The target is protein-L-isoaspartate O-methyltransferase from Euryarchaeota.

Target sequence: MAKEGRKGQDHSAPRRFPVHSDVREKSAQRRLADSVRHHPEVTDPRVVEAIAKVPRTLFVPLEQRMRALDDAALPIGDAQTISAPHMVAIMSSVLRLAPGHRVLEVGTGSGYHAAVLAEMVGPAGRVFSVETVPRLAERARRDLDAAGYPEVVVVQGDGGLGLPGEAPFDRISIAAACPDIPDPLLAQLKVGGRMVVPYGQKDCTLITIDRTEDGYTTTDHGRCLFVPLTGRYGAATAPASGSTHP

Starting nanobody sequence: QVQLQESGGGLVQAGGSLRLSCTTSGNAFEVFAMSWFRQAPGEEREFVGAINSNGSSTDYADSVEGRFTISRDNAKNTFYLQMNSLKTEDTAVYYCARQLFSSGRYRRPSAYDVWGQGTQVTVSS

Computed backbone of the complex, before any changes:
Amino acid sequence: MAKEGRKGQDHSAPRRFPVHSDVREKSAQRRLADSVRHHPEVTDPRVVEAIAKVPRTLFVPLEQRMRALDDAALPIGDAQTISAPHMVAIMSSVLRLAPGHRVLEVGTGSGYHAAVLAEMVGPAGRVFSVETVPRLAERARRDLDAAGYPEVVVVQGDGGLGLPGEAPFDRISIAAACPDIPDPLLAQLKVGGRMVVPYGQKDCTLITIDRTEDGYTTTDHGRCLFVPLTGRYGAATAPASGSTHP
Amino acid sequence: QVQLQESGGGLVQAGGSLRLSCTTSGNAFEVFAMSWFRQAPGEEREFVGAINSNGSSTDYADSVEGRFTISRDNAKNTFYLQMNSLKTEDTAVYYCARQLFSSGRYRRPSAYDVWGQGTQVTVSS
């Protein structure tokens, strides 16, 4: 369809987030952020404030809106979920985000976590988010715009390959279970950078990997559940089971 | 699906030497700490030695220290066990194993997420 209705778009730039949404919704967002603080792995108070600010309701399908501000993962279609707010908070905390960081997210999903990352890195930073599923990428772009995060770059593609043209990154967040860590993502991480990875297939361990001058170091942050990574580095088919696996 | 494959096992006379290799089908070899374990018939898997992800730190079981050397070549995605001054009690199936973390529990088999199929080493008198 022709885009003739798009002329002169947006010369009165909207604010990042409509601060005048429903007062009860704002109160519920604050309550959600406060409840997330109680998780012992949520160690960065700035993430709690980002969760209080980002309008999660705008990132869920209509049928999930009544539960949007519950601390729960919710279905978003295409066999994908929006992560529970506490998991978003844990992942964002362990990343050690700072204003000005360039961040790659692998697995845009709903776009909610990308918005939280955008709050953490501020206007001097940048979030690039890659989504394999075309319909989700399109929806996330629209929802991020509507929520006041038009600066987040959403790219449809195989996130395990990273974004070499935008590399290197200060931080990489992988929002999908990885039984095997993608080499391209390691290569695209700055020295001094950090990535967070749900490592495993069925029984995931949330890990961080720091790139140092001498190599890499890893840290265990506990158990987690994520949808599987797809694409070249994902589980496209059931593997031949480790038949010699003791 | 990540797999580890040992090679280099065989029959050797006491006092001799063997070099085992461990290769991986997986990515990101340079992120993982690696270990060798061994298992004689009817026994539990026994720690042999470990090396951290960049190769800067190693640790060995008392029974092999001074005789066995662990090394890695991250450019070739390969992990090695050099066994010298072999004794008949070194006879076992040798396994390489990969762990994501360099933790204080690296001497325990439960610290490891991926294991090789094993290679037999037999030391004759």

All structures and binding outcomes here are computed predictions, and none has been measured.

The first trial is N27F, in the binder's CDR1 (numbering is sequential along each chain). Asn27 hydrogen-bonds to target Asp180 and lies against Asp183 and Tyr233. The change is predicted to be unfavorable for binding, so the starting design remains the reference, the design to beat. The variant has no reliable bound pose, but a phenyl ring cannot supply the amide's hydrogen bond, which may explain the loss.

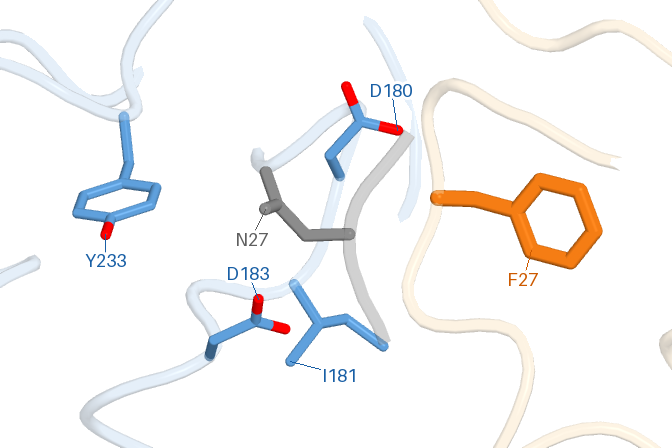
N27F, with the old side chain in gray, the new one in orange, and target Asp180, Ile181, Asp183 and Tyr233 in blue. Dashes in these pictures mark polar contacts in a single prediction; the text follows the consensus of the predictions, so the two can differ.

A28M alters the next residue, which touches target Ile181 and makes a backbone hydrogen bond to Asp183. This CDR1 change is expected to weaken binding and is set aside. No dependable pose emerges; methionine may be too long for a spot where the loop runs so close to the target.

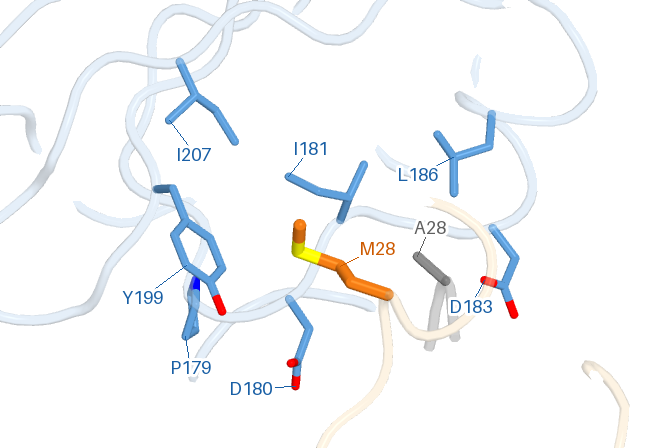
A28M among target residues including Ile181, Asp183 and Leu186.

In CDR3, R98K replaces an arginine that hydrogen-bonds to target Tyr199. With lysine in place, predicted binding weakens, and the reference keeps Arg98. The new contacts are uncertain. Since both residues are positive, the reach and hydrogen-bonding geometry of arginine probably matter beyond its charge.

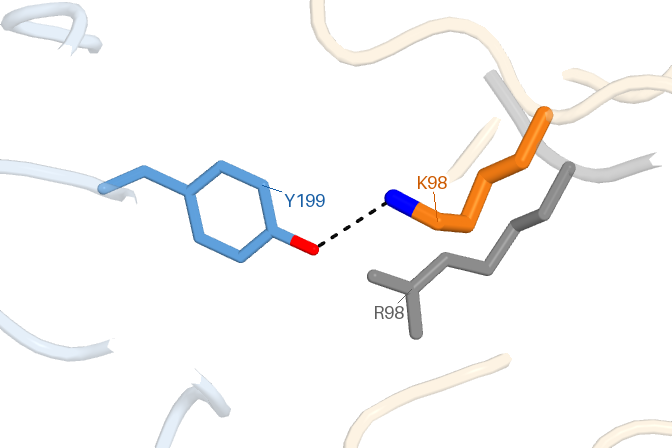
R98K beside target Tyr199.

L100W changes a CDR3 leucine that rests on target Tyr199 and Ile207 and forms a backbone hydrogen bond to Thr218. The computed verdict is a loss. The variant cannot be placed with confidence, perhaps because the indole is too bulky for this hydrophobic patch.

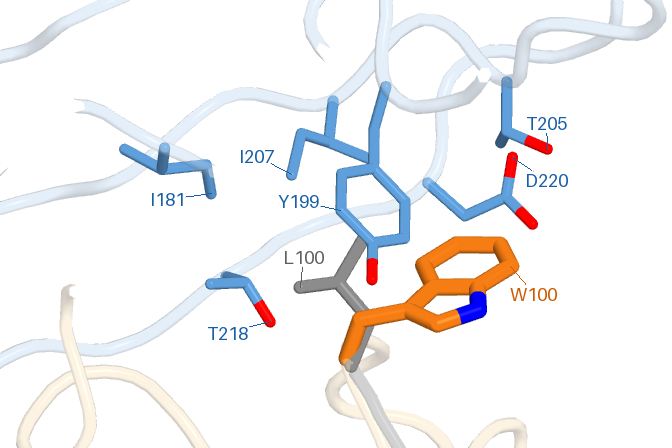
L100W with nearby target residues including Tyr199, Ile207 and Thr218.

N27V returns to the CDR1 asparagine bonded to target Asp180. Relative to the reference, it is predicted to disfavor complex formation, and its pose is unresolved. Both a small and a large nonpolar residue fare worse here, suggesting that the missing polar group matters more than size.

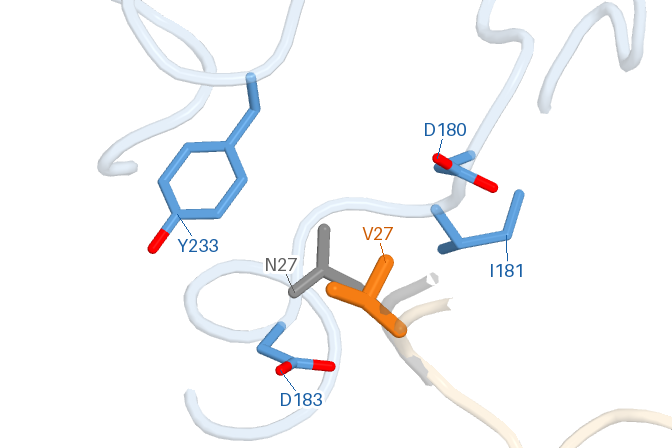
N27V near target Asp180, Ile181, Asp183 and Tyr233.

In CDR2, N54S shortens an asparagine that only grazes target Asp214. The change is predicted to be neutral for binding and is not carried forward. Ser54 settles against Asp214, but this peripheral contact apparently adds little.

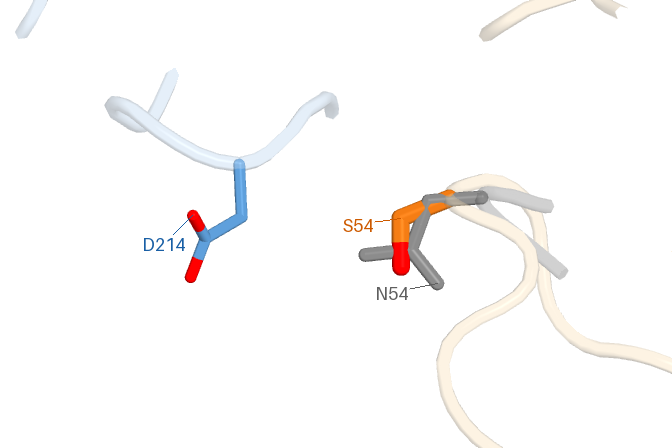
N54S beside target Asp214.

F32I replaces the CDR1 ring that leans on target Tyr199. This change in the binder weakens modelled binding, so Phe32 stays. There is no trustworthy pose to inspect, though a shorter, branched side chain plausibly cannot reproduce the contact between the two aromatic rings.

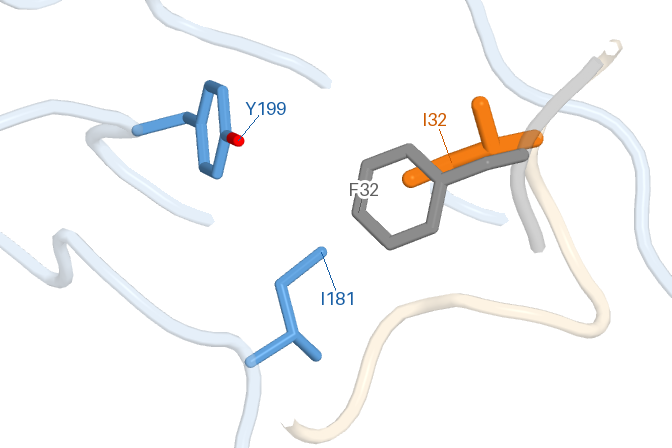
F32I laid onto the reference pose, with target Ile181 and Tyr199.

G26Y adds a side chain to a CDR1 glycine that just brushes target Asp180. When it is applied, the hold on the target is expected to weaken, and the reference stands. The variant's placement is unclear, so contacts cannot explain the result.

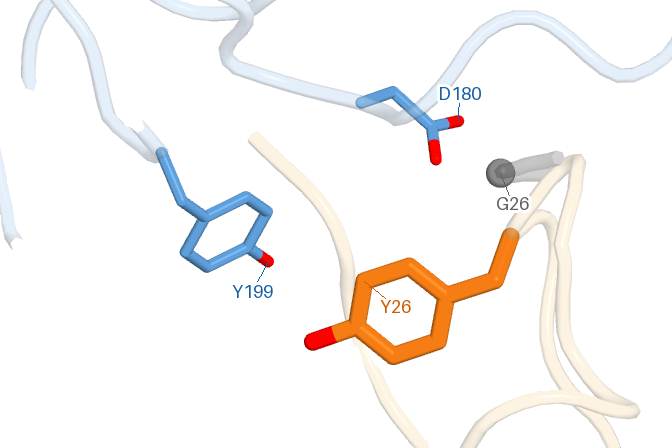
G26Y with target Asp180 and Tyr199.

V31F enlarges a CDR1 valine nestled against target Leu186, Ile209 and Tyr216. The prediction comes out as a loss, with no convincing bound arrangement. Valine probably already fills the room these hydrophobic residues leave, and a phenyl ring would crowd them.

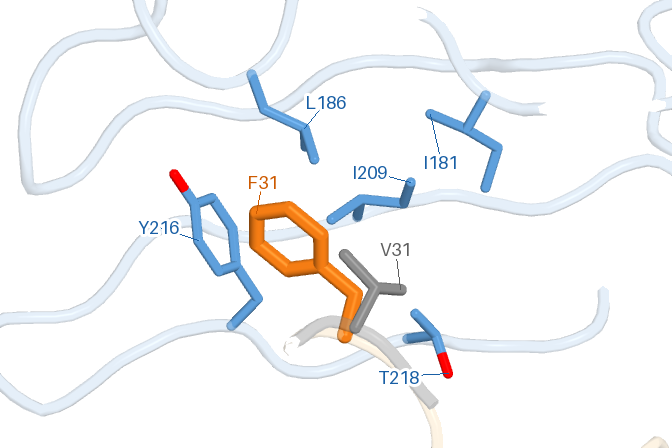
V31F laid onto the reference pose, with target residues including Leu186, Ile209 and Tyr216.

L100I swaps the CDR3 leucine on target Tyr199 and Ile207 for its isomer. Compared with the reference, it is predicted to favor complex formation, and this variant becomes the new reference. Ile100 retains those contacts and the backbone hydrogen bond to Thr218, and also presses against Ile181 and Thr218. Elsewhere, binder Arg98 gains a salt bridge to target Asp180 and binder Ser102 a backbone hydrogen bond to Thr218, while binder Asn27 loses its packing against Asp180. Branching nearer the backbone may seat the loop better along the target's strand without adding bulk.

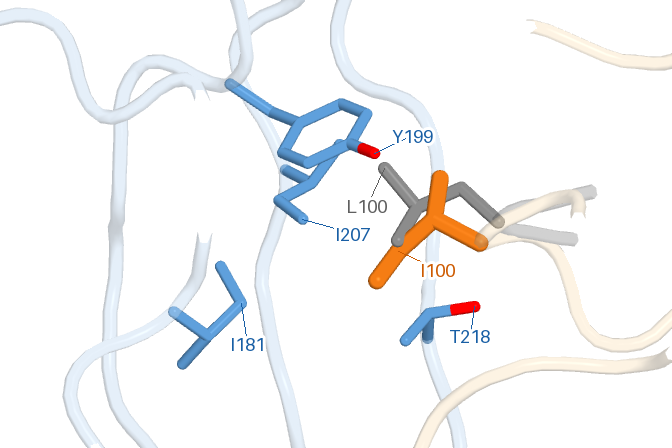
L100I among target Ile181, Tyr199, Ile207 and Thr218.

F32Y adds a hydroxyl to the CDR1 ring lying on target Tyr199. The change is computed to be favorable for binding and joins L100I in the reference. Tyr32 still contacts Tyr199, and now hydrogen-bonds to Asp180 and to the backbone of Ile181. Unlike isoleucine, tyrosine preserves the ring, and the benefit likely comes from placing a polar tip within reach of partners on the target's loop.

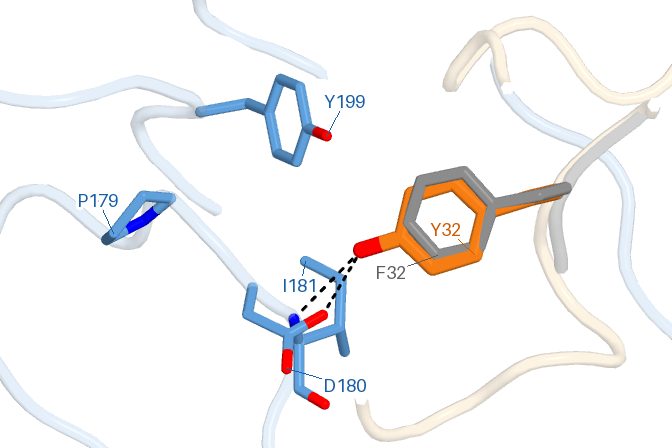
F32Y with target Pro179, Asp180, Ile181 and Tyr199.

I100P alters the CDR3 isoleucine, which in the current reference touches target Tyr199 and Ile207 and bonds through its backbone to Thr218. This change is predicted to weaken binding greatly, and Ile100 stays. Pro100 keeps only the Tyr199 contact, although binder Asn27 regains its packing against target Asp180. Proline has no backbone NH to donate and restricts the loop's shape, which probably costs both the hydrogen bond and the fit against Ile207.

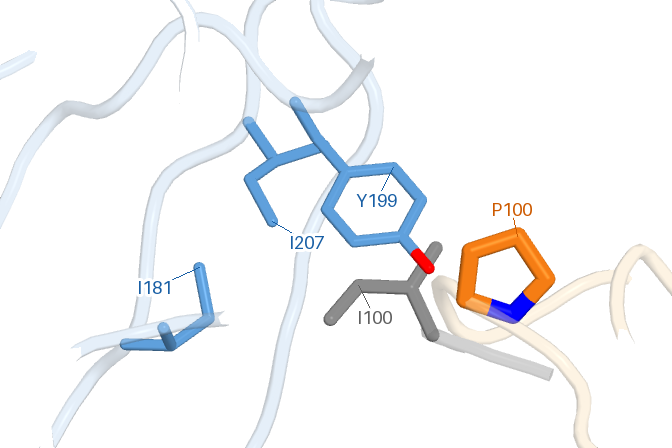
I100P with target Ile181, Tyr199 and Ile207.

G26H revisits the CDR1 glycine at the fringe of target Asp180. With histidine there, predicted binding remains about the same, so the reference keeps glycine. His26 makes no lasting contact with the target. Binder Ala28, Val31 and Phe101 gain packing against target Asp183, Ile209 and Thr218, respectively, while Asn27 loses its backbone hydrogen bond to target Asp180 and Ala28 loses touch with target Leu186. These shifts may cancel out, but they do not show why histidine is tolerated and tyrosine is not.

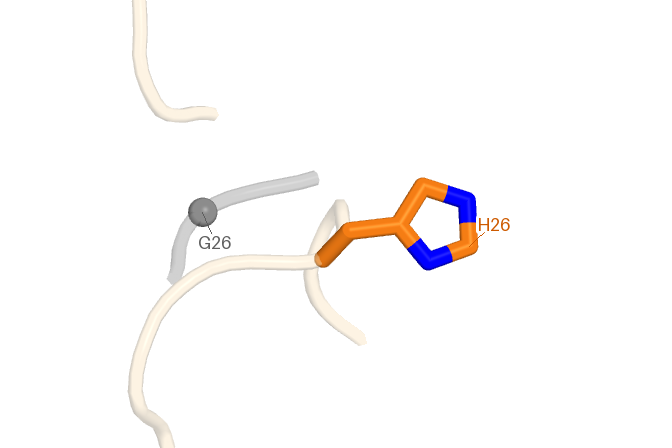
G26H with the reference binder laid onto the new pose and no target residue near enough to draw.

A28H replaces the CDR1 alanine, now tucked against target Ile181 and Leu186 with its backbone bonded to Asp183. The computed verdict is a large loss, and the change is dropped. His28 keeps the bond and the Leu186 contact and leans on Asp183, but loses Ile181. Binder Val31 gains contact with target Ile209, and binder Glu30 no longer sits near the like charge of Asp183, yet neither compensates. Together with A28M, this suggests that only a small side chain fits beside Ile181.

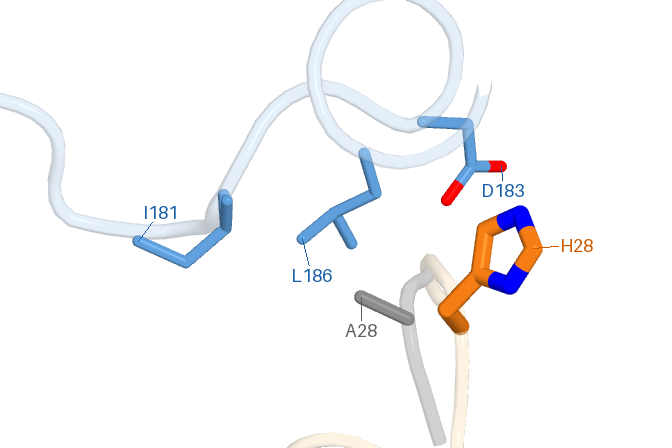
A28H with target Ile181, Asp183 and Leu186.

F101I changes a CDR3 phenylalanine that lies across target Ile207 and Asp220. Relative to the reference, it is predicted to favor complex formation, and it is carried forward. Ile101 touches only Asp220, while neighboring binder Ile100 regains contact with target Ile181. The contacts of residue 101 alone do not explain the gain; removing the ring may let its neighbor settle more snugly.

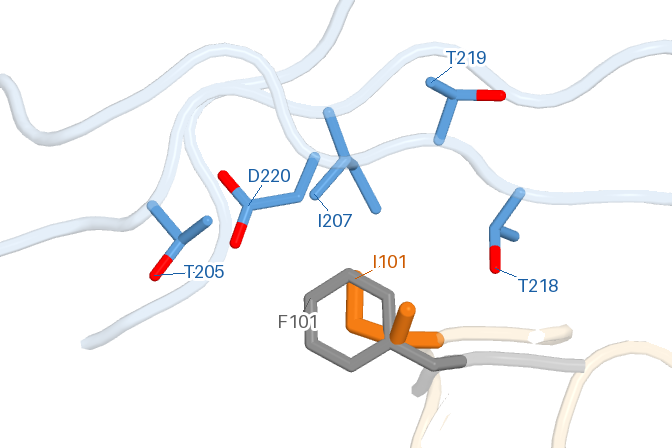
F101I with target Thr205, Ile207, Thr218, Thr219 and Asp220.

The best design overall combines F32Y, L100I and F101I. It has a confidently modelled interface and is predicted to bind far better than the start.

Final nanobody sequence: QVQLQESGGGLVQAGGSLRLSCTTSGNAFEVYAMSWFRQAPGEEREFVGAINSNGSSTDYADSVEGRFTISRDNAKNTFYLQMNSLKTEDTAVYYCARQIISSGRYRRPSAYDVWGQGTQVTVSS

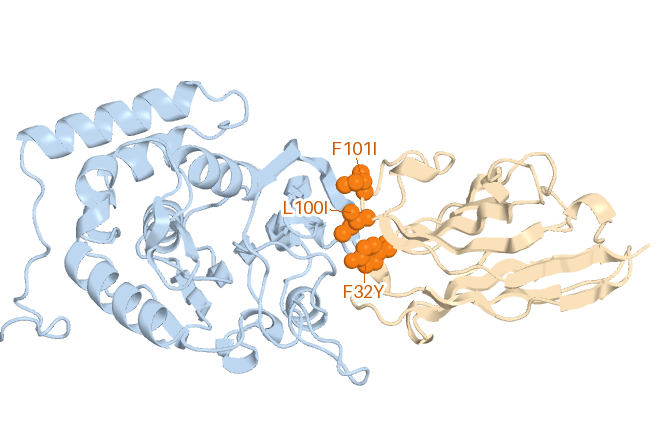
The final complex, with the target in pale blue, the binder in pale orange and the side chains changed by F32Y, L100I and F101I as orange spheres.

The predictions favor a binder whose CDR1 and CDR3 combine hydrogen bonds around target Asp180 and Tyr199 with compact hydrophobic packing nearby. On the polar side, they favor an amide at binder position 27, a hydroxyl-bearing ring at 32 and arginine at 98, all engaging Asp180, with the latter two also reaching Tyr199. Binder Ser53, Asn54, Ser102 and Asp113 add hydrogen bonds in the final model, though only position 54 is varied, with no clear effect.

For the target's hydrophobic surface of Ile181, Leu186, Tyr199, Ile207 and Tyr216, the preferred binder residues are modest in size: alanine at 28, valine at 31 and isoleucine at 100, with another isoleucine alongside at 101. The backbone at 100 should stay free to bond with target Thr218, which argues against proline. The predictions also discourage bulky replacements at 28, 31 and 100, nonpolar residues at 27, tyrosine at 26, lysine at 98 and loss of the ring at 32.